User: The target is AdhR, a bacterial HTH-type transcriptional regulator: MSNAPVRRLTVSEAAERSGLTIDTLRYYERIGLIDPVPRSASGQRLYGEPELERLELVNRLRGTGMSIQEMLDYAELVRSGPETMERRRAMLAEHRMRLCAEMDRLASTVGYLDRKIGVYDAHLGGAAASADPAAPPSAPPGRGAGEA

The starting design is a 64-residue minibinder: MTLPEAKREAHRVTQRVVRLTKRAESAGELKSPEFIRKNEKLADEWERAYDAVFEAERRLAAAS

Predicted structure:
């Protein structure tokens, strides 16, 4: 059985579930990234499914570098109604493209590191007397010349 | 204060929070002590404004 998604969460429970601080949740509400959270008869904020779904979107987009200005533009389009759906889609698609480009760059760096680590592995595994690959050129073995 | 008046005031304070935040982001000042201080002051105003909305809504519900 999955989590009980229909119950309403206090601000502390929403913070724990989202991995955000209470201050961040209140900040997001205050600046308009999420709508004012419904309150119980005693005044306690209660996060239902719509609030938690919006919070996950906000958390993911902010955590991957979408600016506050872009997030607020998106939120305003949502509030403006269904006629803005294509514009909202376009903003998310553009962010997705930026994320894909970043993923490619990171993968390229991992590949570079694999090659660098492989040079050290060859030194440690079979040529313990070989010169340090990072050493100055005055004593490089031929292996060092091929890694860049 | 009536419910519509409370809602208008809450909206006005929200707009001030948004404008402050947008200016600070575009200037690279979201972590500056001056922004933090101004934001905390507006946070207090915002909470009071939305408390007023909640109280006005509660009064109307109790009258029905």

How does it sit?

Model: Every structure and binding outcome here is computed, with nothing measured. The binder's first helix lays Val17, Val18, Thr21, Lys22 and Glu25 against a target patch that includes Ile31, Ile68, Gln69 and Leu72. Its second helix brings Ala43 and Trp46 against target Arg30, while Glu47 and Asp51 form salt bridges with target Arg45 and Arg39.

User: Consider p.Ala43Leu in the binder. Does it raise, lower or preserve binding?

Model: It lowers predicted binding sharply. Ala43 rests against target Arg30, and with leucine no reliable pose emerges. The gap probably fits little more than a methyl group.

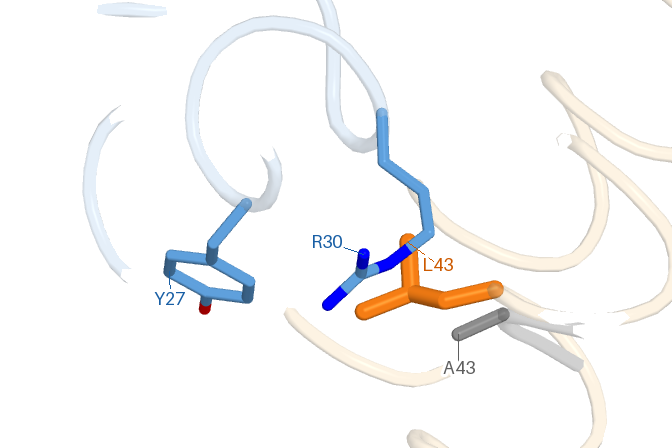
The p.Ala43Leu mutation overlaid near target Tyr27 and Arg30, with the old side chain gray, the new one orange and target residues blue. The close-ups each come from a single predicted structure, whose polar contacts are dashed; the description keeps to bonds found in a majority of the models.

User: Would p.Val17Gln help or hurt the interaction?

Model: It is predicted to hurt. Val17 sits against target Arg30 and Ile31, whereas the glutamine variant has no dependable placement. A longer, polar side chain seems a poor partner for that isoleucine.

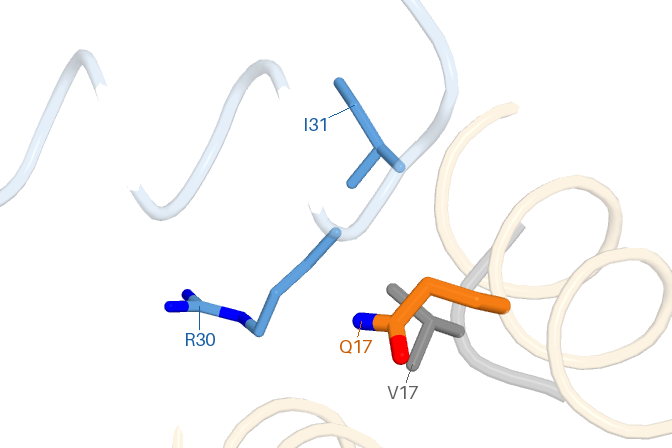
The p.Val17Gln mutation beside target Arg30 and Ile31.

User: Do p.Val17Glu and p.Trp46Arg together make the binder stick better?

Model: No, modelled binding is far worse. Val17's contacts and Trp46's packing against target Glu29 and Arg30 give way to an uncertain pose. A charge beside target Ile31 may be costly, but this candidate cannot separate the mutations.

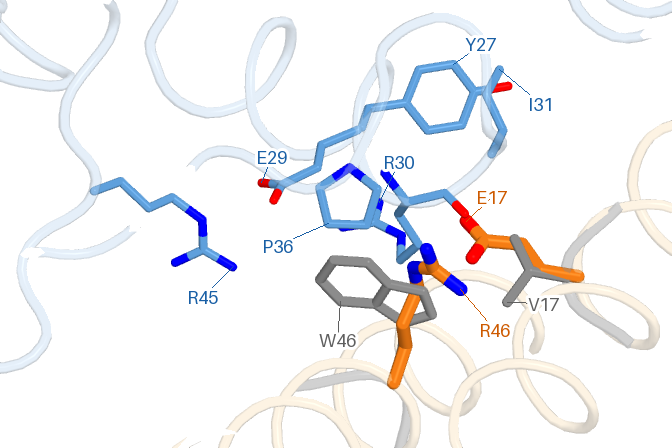
The p.Val17Glu and p.Trp46Arg mutations overlaid near target Glu29, Arg30, Ile31 and Pro36.

User: Does p.Glu47Met make the binder stickier?

Model: No, it is expected to be much less sticky. Glu47 pairs with target Arg45, which neutral methionine cannot do, and the complex no longer models convincingly. That salt bridge likely helps anchor the second helix.

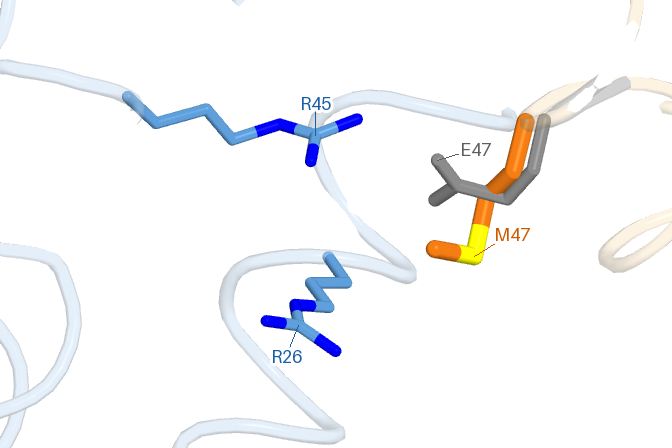
The p.Glu47Met mutation overlaid near target Arg26 and Arg45.

User: Is complex formation favored or disfavored by p.Phe35Tyr with p.Asn39Ser?

Model: Strongly favored in the predictions, making this the best design so far. Both old residues graze target Tyr27, and Asn39 also brushes target Arg30. Afterwards Tyr35 has no consistent partner and Ser39 only skims that arginine, so the contacts leave the gain unexplained.

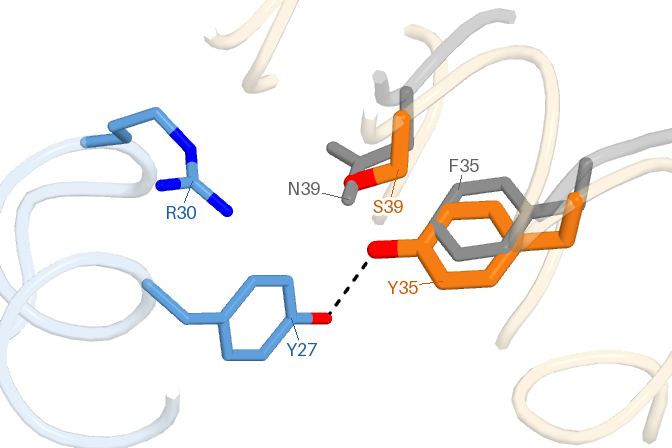
The p.Phe35Tyr and p.Asn39Ser mutations near target Tyr27 and Arg30.

User: Starting from that design, would p.Tyr35Phe with p.Trp46Tyr make binding worse or better?

Model: Worse, by prediction, so neither is kept. Phe35 gains a faint touch on target Arg30 and Ile31. Where Trp46 only grazes target Glu29, Tyr46 lies against target Gly32 and Pro36 and hydrogen-bonds to Asp35 and the Ile34 backbone. These richer contacts do not account for the decline.

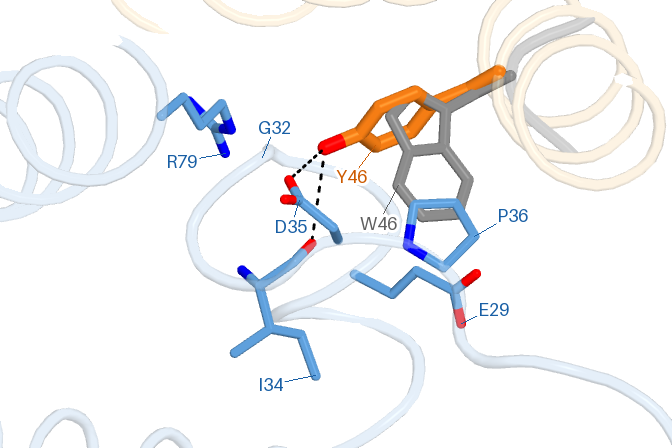
The p.Trp46Tyr mutation near target Gly32, Ile34, Asp35 and Pro36, with the old binder overlaid on the new pose.

User: Consider p.Glu25Arg with p.Ala43Arg. Is binding raised, lowered or preserved?

Model: Greatly lowered in the model, with no trustworthy pose. Glu25 normally lies against target Ile68 and hydrogen-bonds to the Gln69 backbone, a role arginine would struggle to copy. Arg43 would put bulk and like charge beside target Arg30. Either could be responsible.

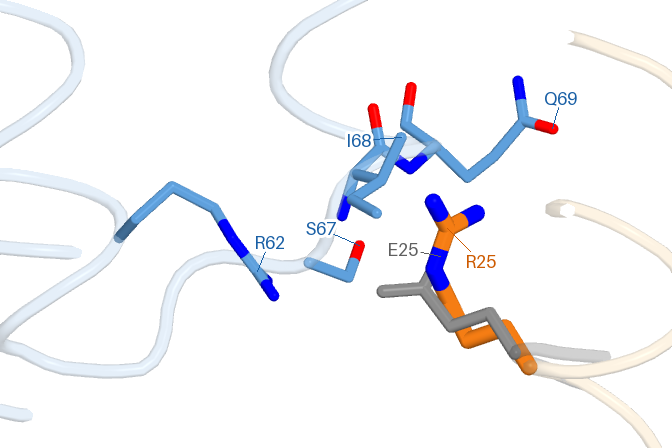
The p.Glu25Arg mutation overlaid near target Ser67, Ile68 and Gln69.

User: Would p.Val18Met with p.Tyr35Met help or hurt?

Model: The prediction is that they hurt badly. Val18 now packs against target Leu72, Tyr35 has no lasting contact, and the double methionine variant finds no clear placement. Flexible chains may fit less snugly, though neither mutation can be singled out.

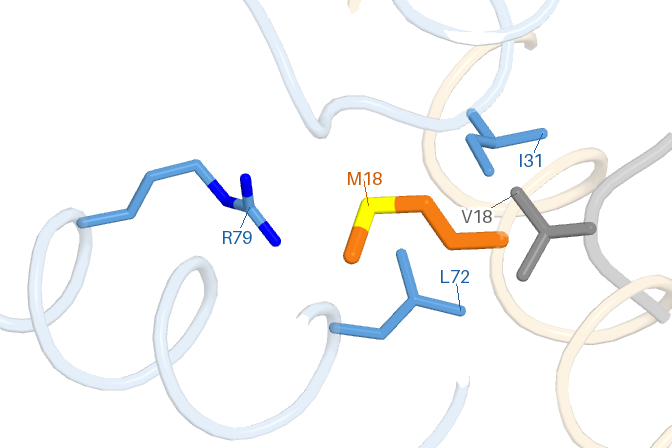
The p.Val18Met mutation near target Ile31, Leu72 and Arg79.

User: Does p.Thr21Val make it stick better?

Model: No, predicted binding stays roughly where it is, and Thr21 remains. Threonine touches target Ile31, while similarly shaped valine touches both Ile31 and Ile68. Shape may matter more here than the hydroxyl.

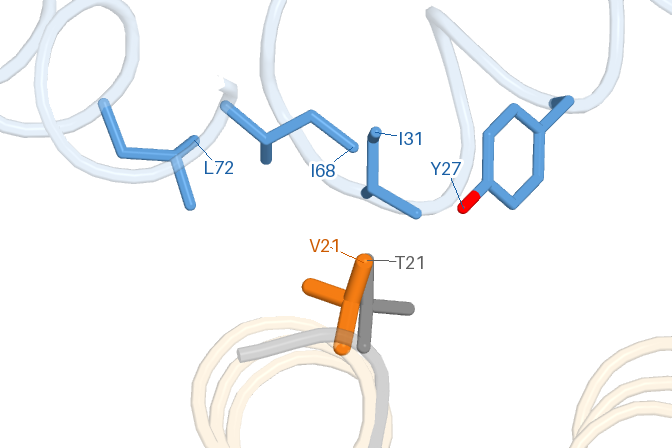
The p.Thr21Val mutation near target Ile31, Ile68 and Leu72.

User: Is the binder stickier with p.Val18Arg?

Model: No, far less sticky in the model. Val18's contact with target Leu72 is replaced by an unresolved pose. A long, charged side chain presumably suits this greasy spot poorly.

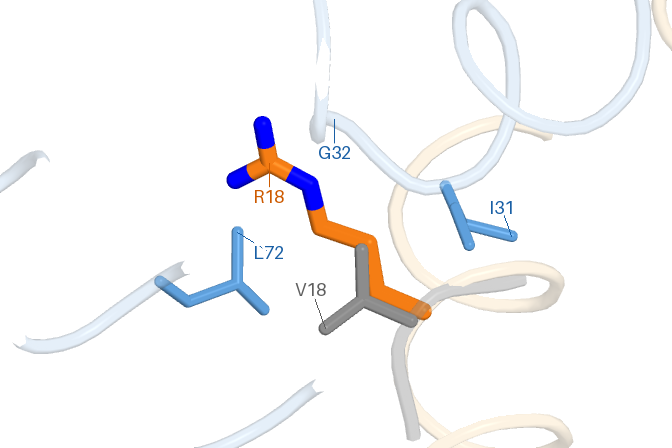
The p.Val18Arg mutation near target Ile31, Gly32 and Leu72.

User: Does p.Ser39Leu favor or disfavor the complex?

Model: It heavily disfavors the predicted complex. Ser39 only skims target Arg30, yet leucine leaves the binder without a credible placement. Its bulk or its inability to hydrogen-bond could be the reason.

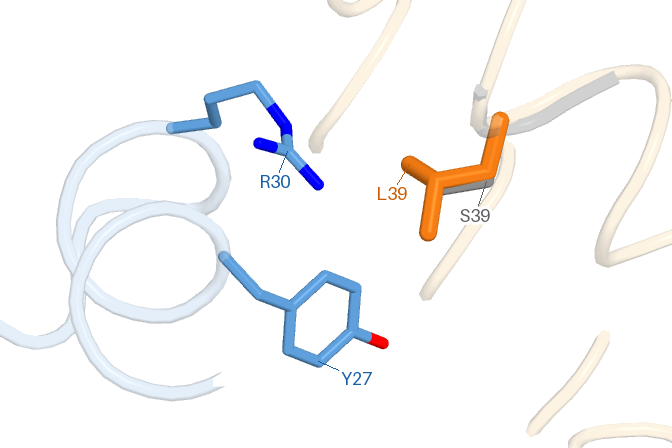
The p.Ser39Leu mutation overlaid near target Tyr27 and Arg30.

User: Would p.Leu30Met, p.Ala43Lys and p.Glu47Gln together make binding worse or better?

Model: Much worse, as computed, and the pose becomes uncertain. The binder's loop residue Leu30 only brushes target Tyr27 and Ile68. Lys43 would crowd target Arg30, and Gln47 lacks the charge that pairs with target Arg45. Those two changes echo earlier losses, but their shares are unknown.

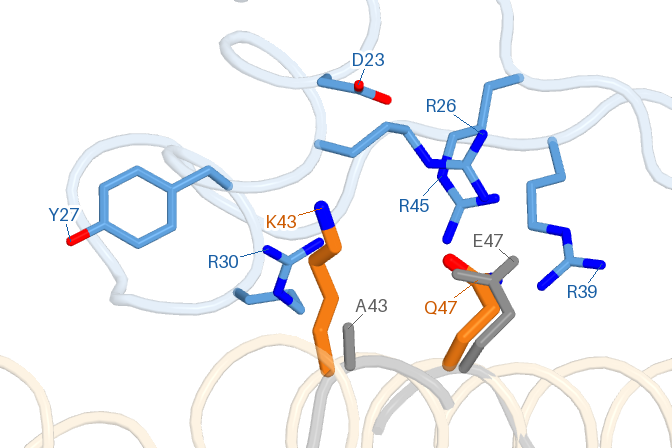
The p.Ala43Lys and p.Glu47Gln mutations overlaid near target Arg30, Arg39 and Arg45.

User: Consider p.Ser39Asn. Does it raise, lower or preserve binding?

Model: It raises predicted binding, giving a new best design so far. Serine's slight touch becomes a hydrogen bond to target Arg30, plus packing against target Tyr27, probably thanks to the amide's longer reach. Only Tyr35 now differs from the start, which points to it as the source of the earlier gain.

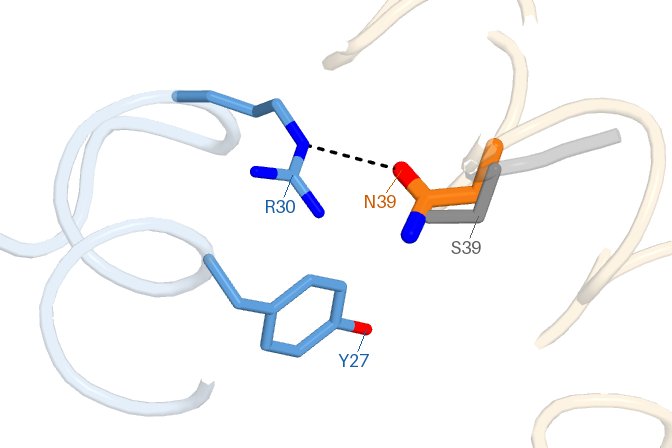
The p.Ser39Asn mutation beside target Tyr27 and Arg30.

User: Would p.Asn39Ala help or hurt?

Model: It hurts considerably in the predictions. Alanine cannot reproduce Asn39's hydrogen bond to target Arg30 or its reach toward Tyr27, and no firm pose results. Since small alanine and large leucine both fare badly, polarity appears to matter here.

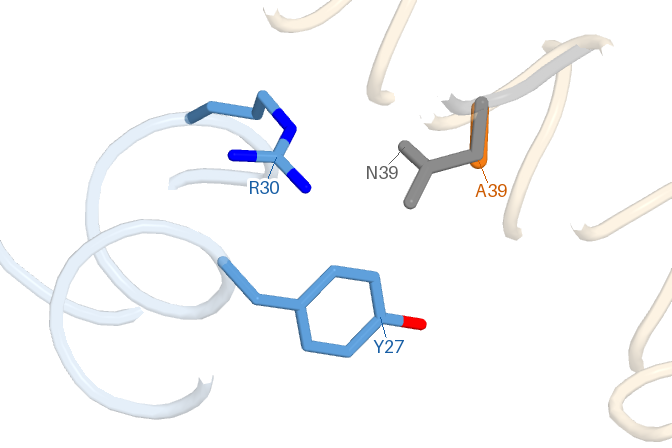
The p.Asn39Ala mutation overlaid near target Tyr27 and Arg30.

User: Does p.Trp46Arg alone make the binder stick better?

Model: No, modelled binding is about the same, so Trp46 stays. Tryptophan lies against target Glu29 and Arg30. Arginine instead hydrogen-bonds to the target's Glu29 and Ile34 backbone and forms a salt bridge with Asp35, though it nears positively charged Arg79.

The pose also shifts. Binder Val18 moves from target Ile31 to Leu72 and Glu76, and binder Thr14 meets target Arg79. Binder Val17 and Thr21 lose target Arg30 and Ile68, respectively. Gains and losses seem to cancel.

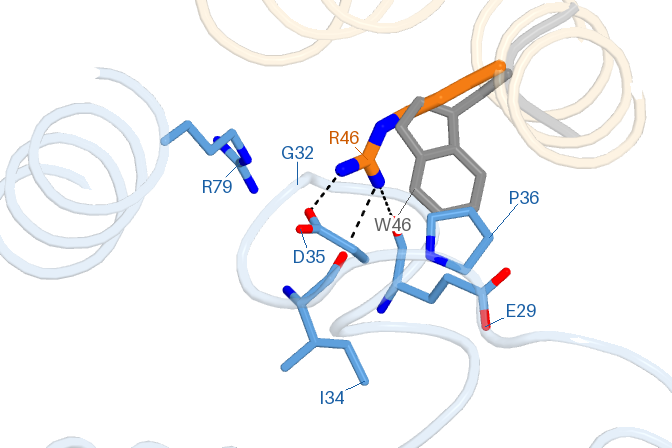
The p.Trp46Arg mutation near target Glu29, Ile34, Asp35 and Arg79, with the old binder overlaid on the new pose.

User: Do p.Lys22Arg, p.Tyr35Phe and p.Trp46Arg together make it stickier?

Model: Yes, it is predicted to be stickier, and all three are kept. Lys22 simply packs against target Gln69 and Leu72, while Arg22 adds hydrogen bonding to Gln69 and a salt bridge with target Asp73. Position 35 trades tyrosine's hydrogen bond and packing with target Tyr27 for phenylalanine's contact with Ile31. Arg46 makes the same polar contacts as before and also touches target Pro36.

The pose shifts similarly, with binder Thr21 now hydrogen-bonding to the target's Ile31 backbone. Arg46 alone changes little, so Arg22 is a plausible contributor, but no candidate isolates it.

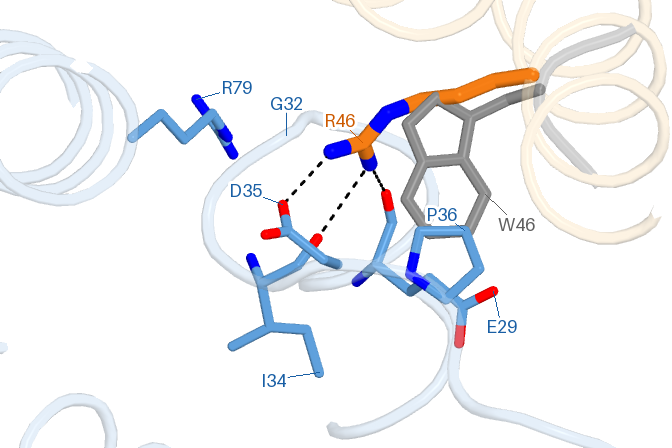
The p.Trp46Arg mutation near target Glu29, Ile34, Asp35 and Pro36, with the old binder overlaid on the new pose.

User: Which design is best overall, and what does this target want?

Model: The best is that last candidate: MTLPEAKREAHRVTQRVVRLTRRAESAGELKSPEFIRKNEKLADERERAYDAVFEAERRLAAAS

It differs from the start only by p.Lys22Arg and p.Trp46Arg. Its predicted binding is far better, and its interface is modelled with confidence.

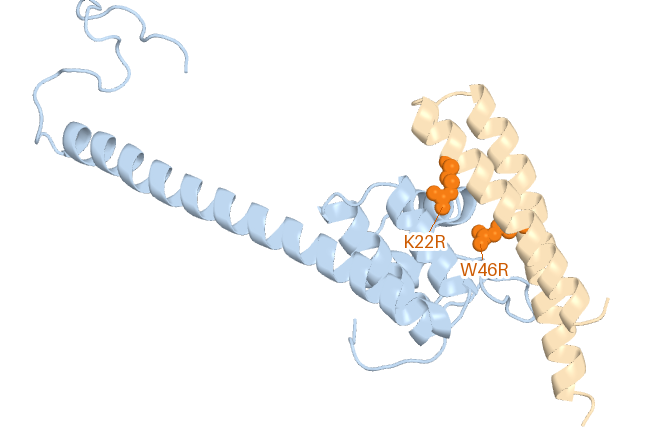
The final complex, with the target pale blue, the binder pale orange and the side chains changed from the start as orange spheres.

On the binder's first helix, the predictions favor compact side chains against target Ile31 and Leu72: valine at 17 and 18, and threonine or valine at 21. Beside these, Arg22 reaches target Asp73, and Glu25 holds the backbone of target Ile68 and Gln69.

On the second helix, they favor asparagine at 39 and little alanine at 43, both facing target Arg30, and an acid at 47 for target Arg45. Arg46 suits the target loop around Asp35, although it brings a predicted gain only in combination. Position 35 is aromatic in every leading design, with the choice of ring apparently depending on the other mutations. Binder Tyr50, Asp51 and Phe54 cover the target loop from Asp35 to Arg39 but are untested.

The predictions argue against long polar or charged residues at 17 and 18, nonpolar ones at 39, bulk at 43 and loss of the negative charge at 47.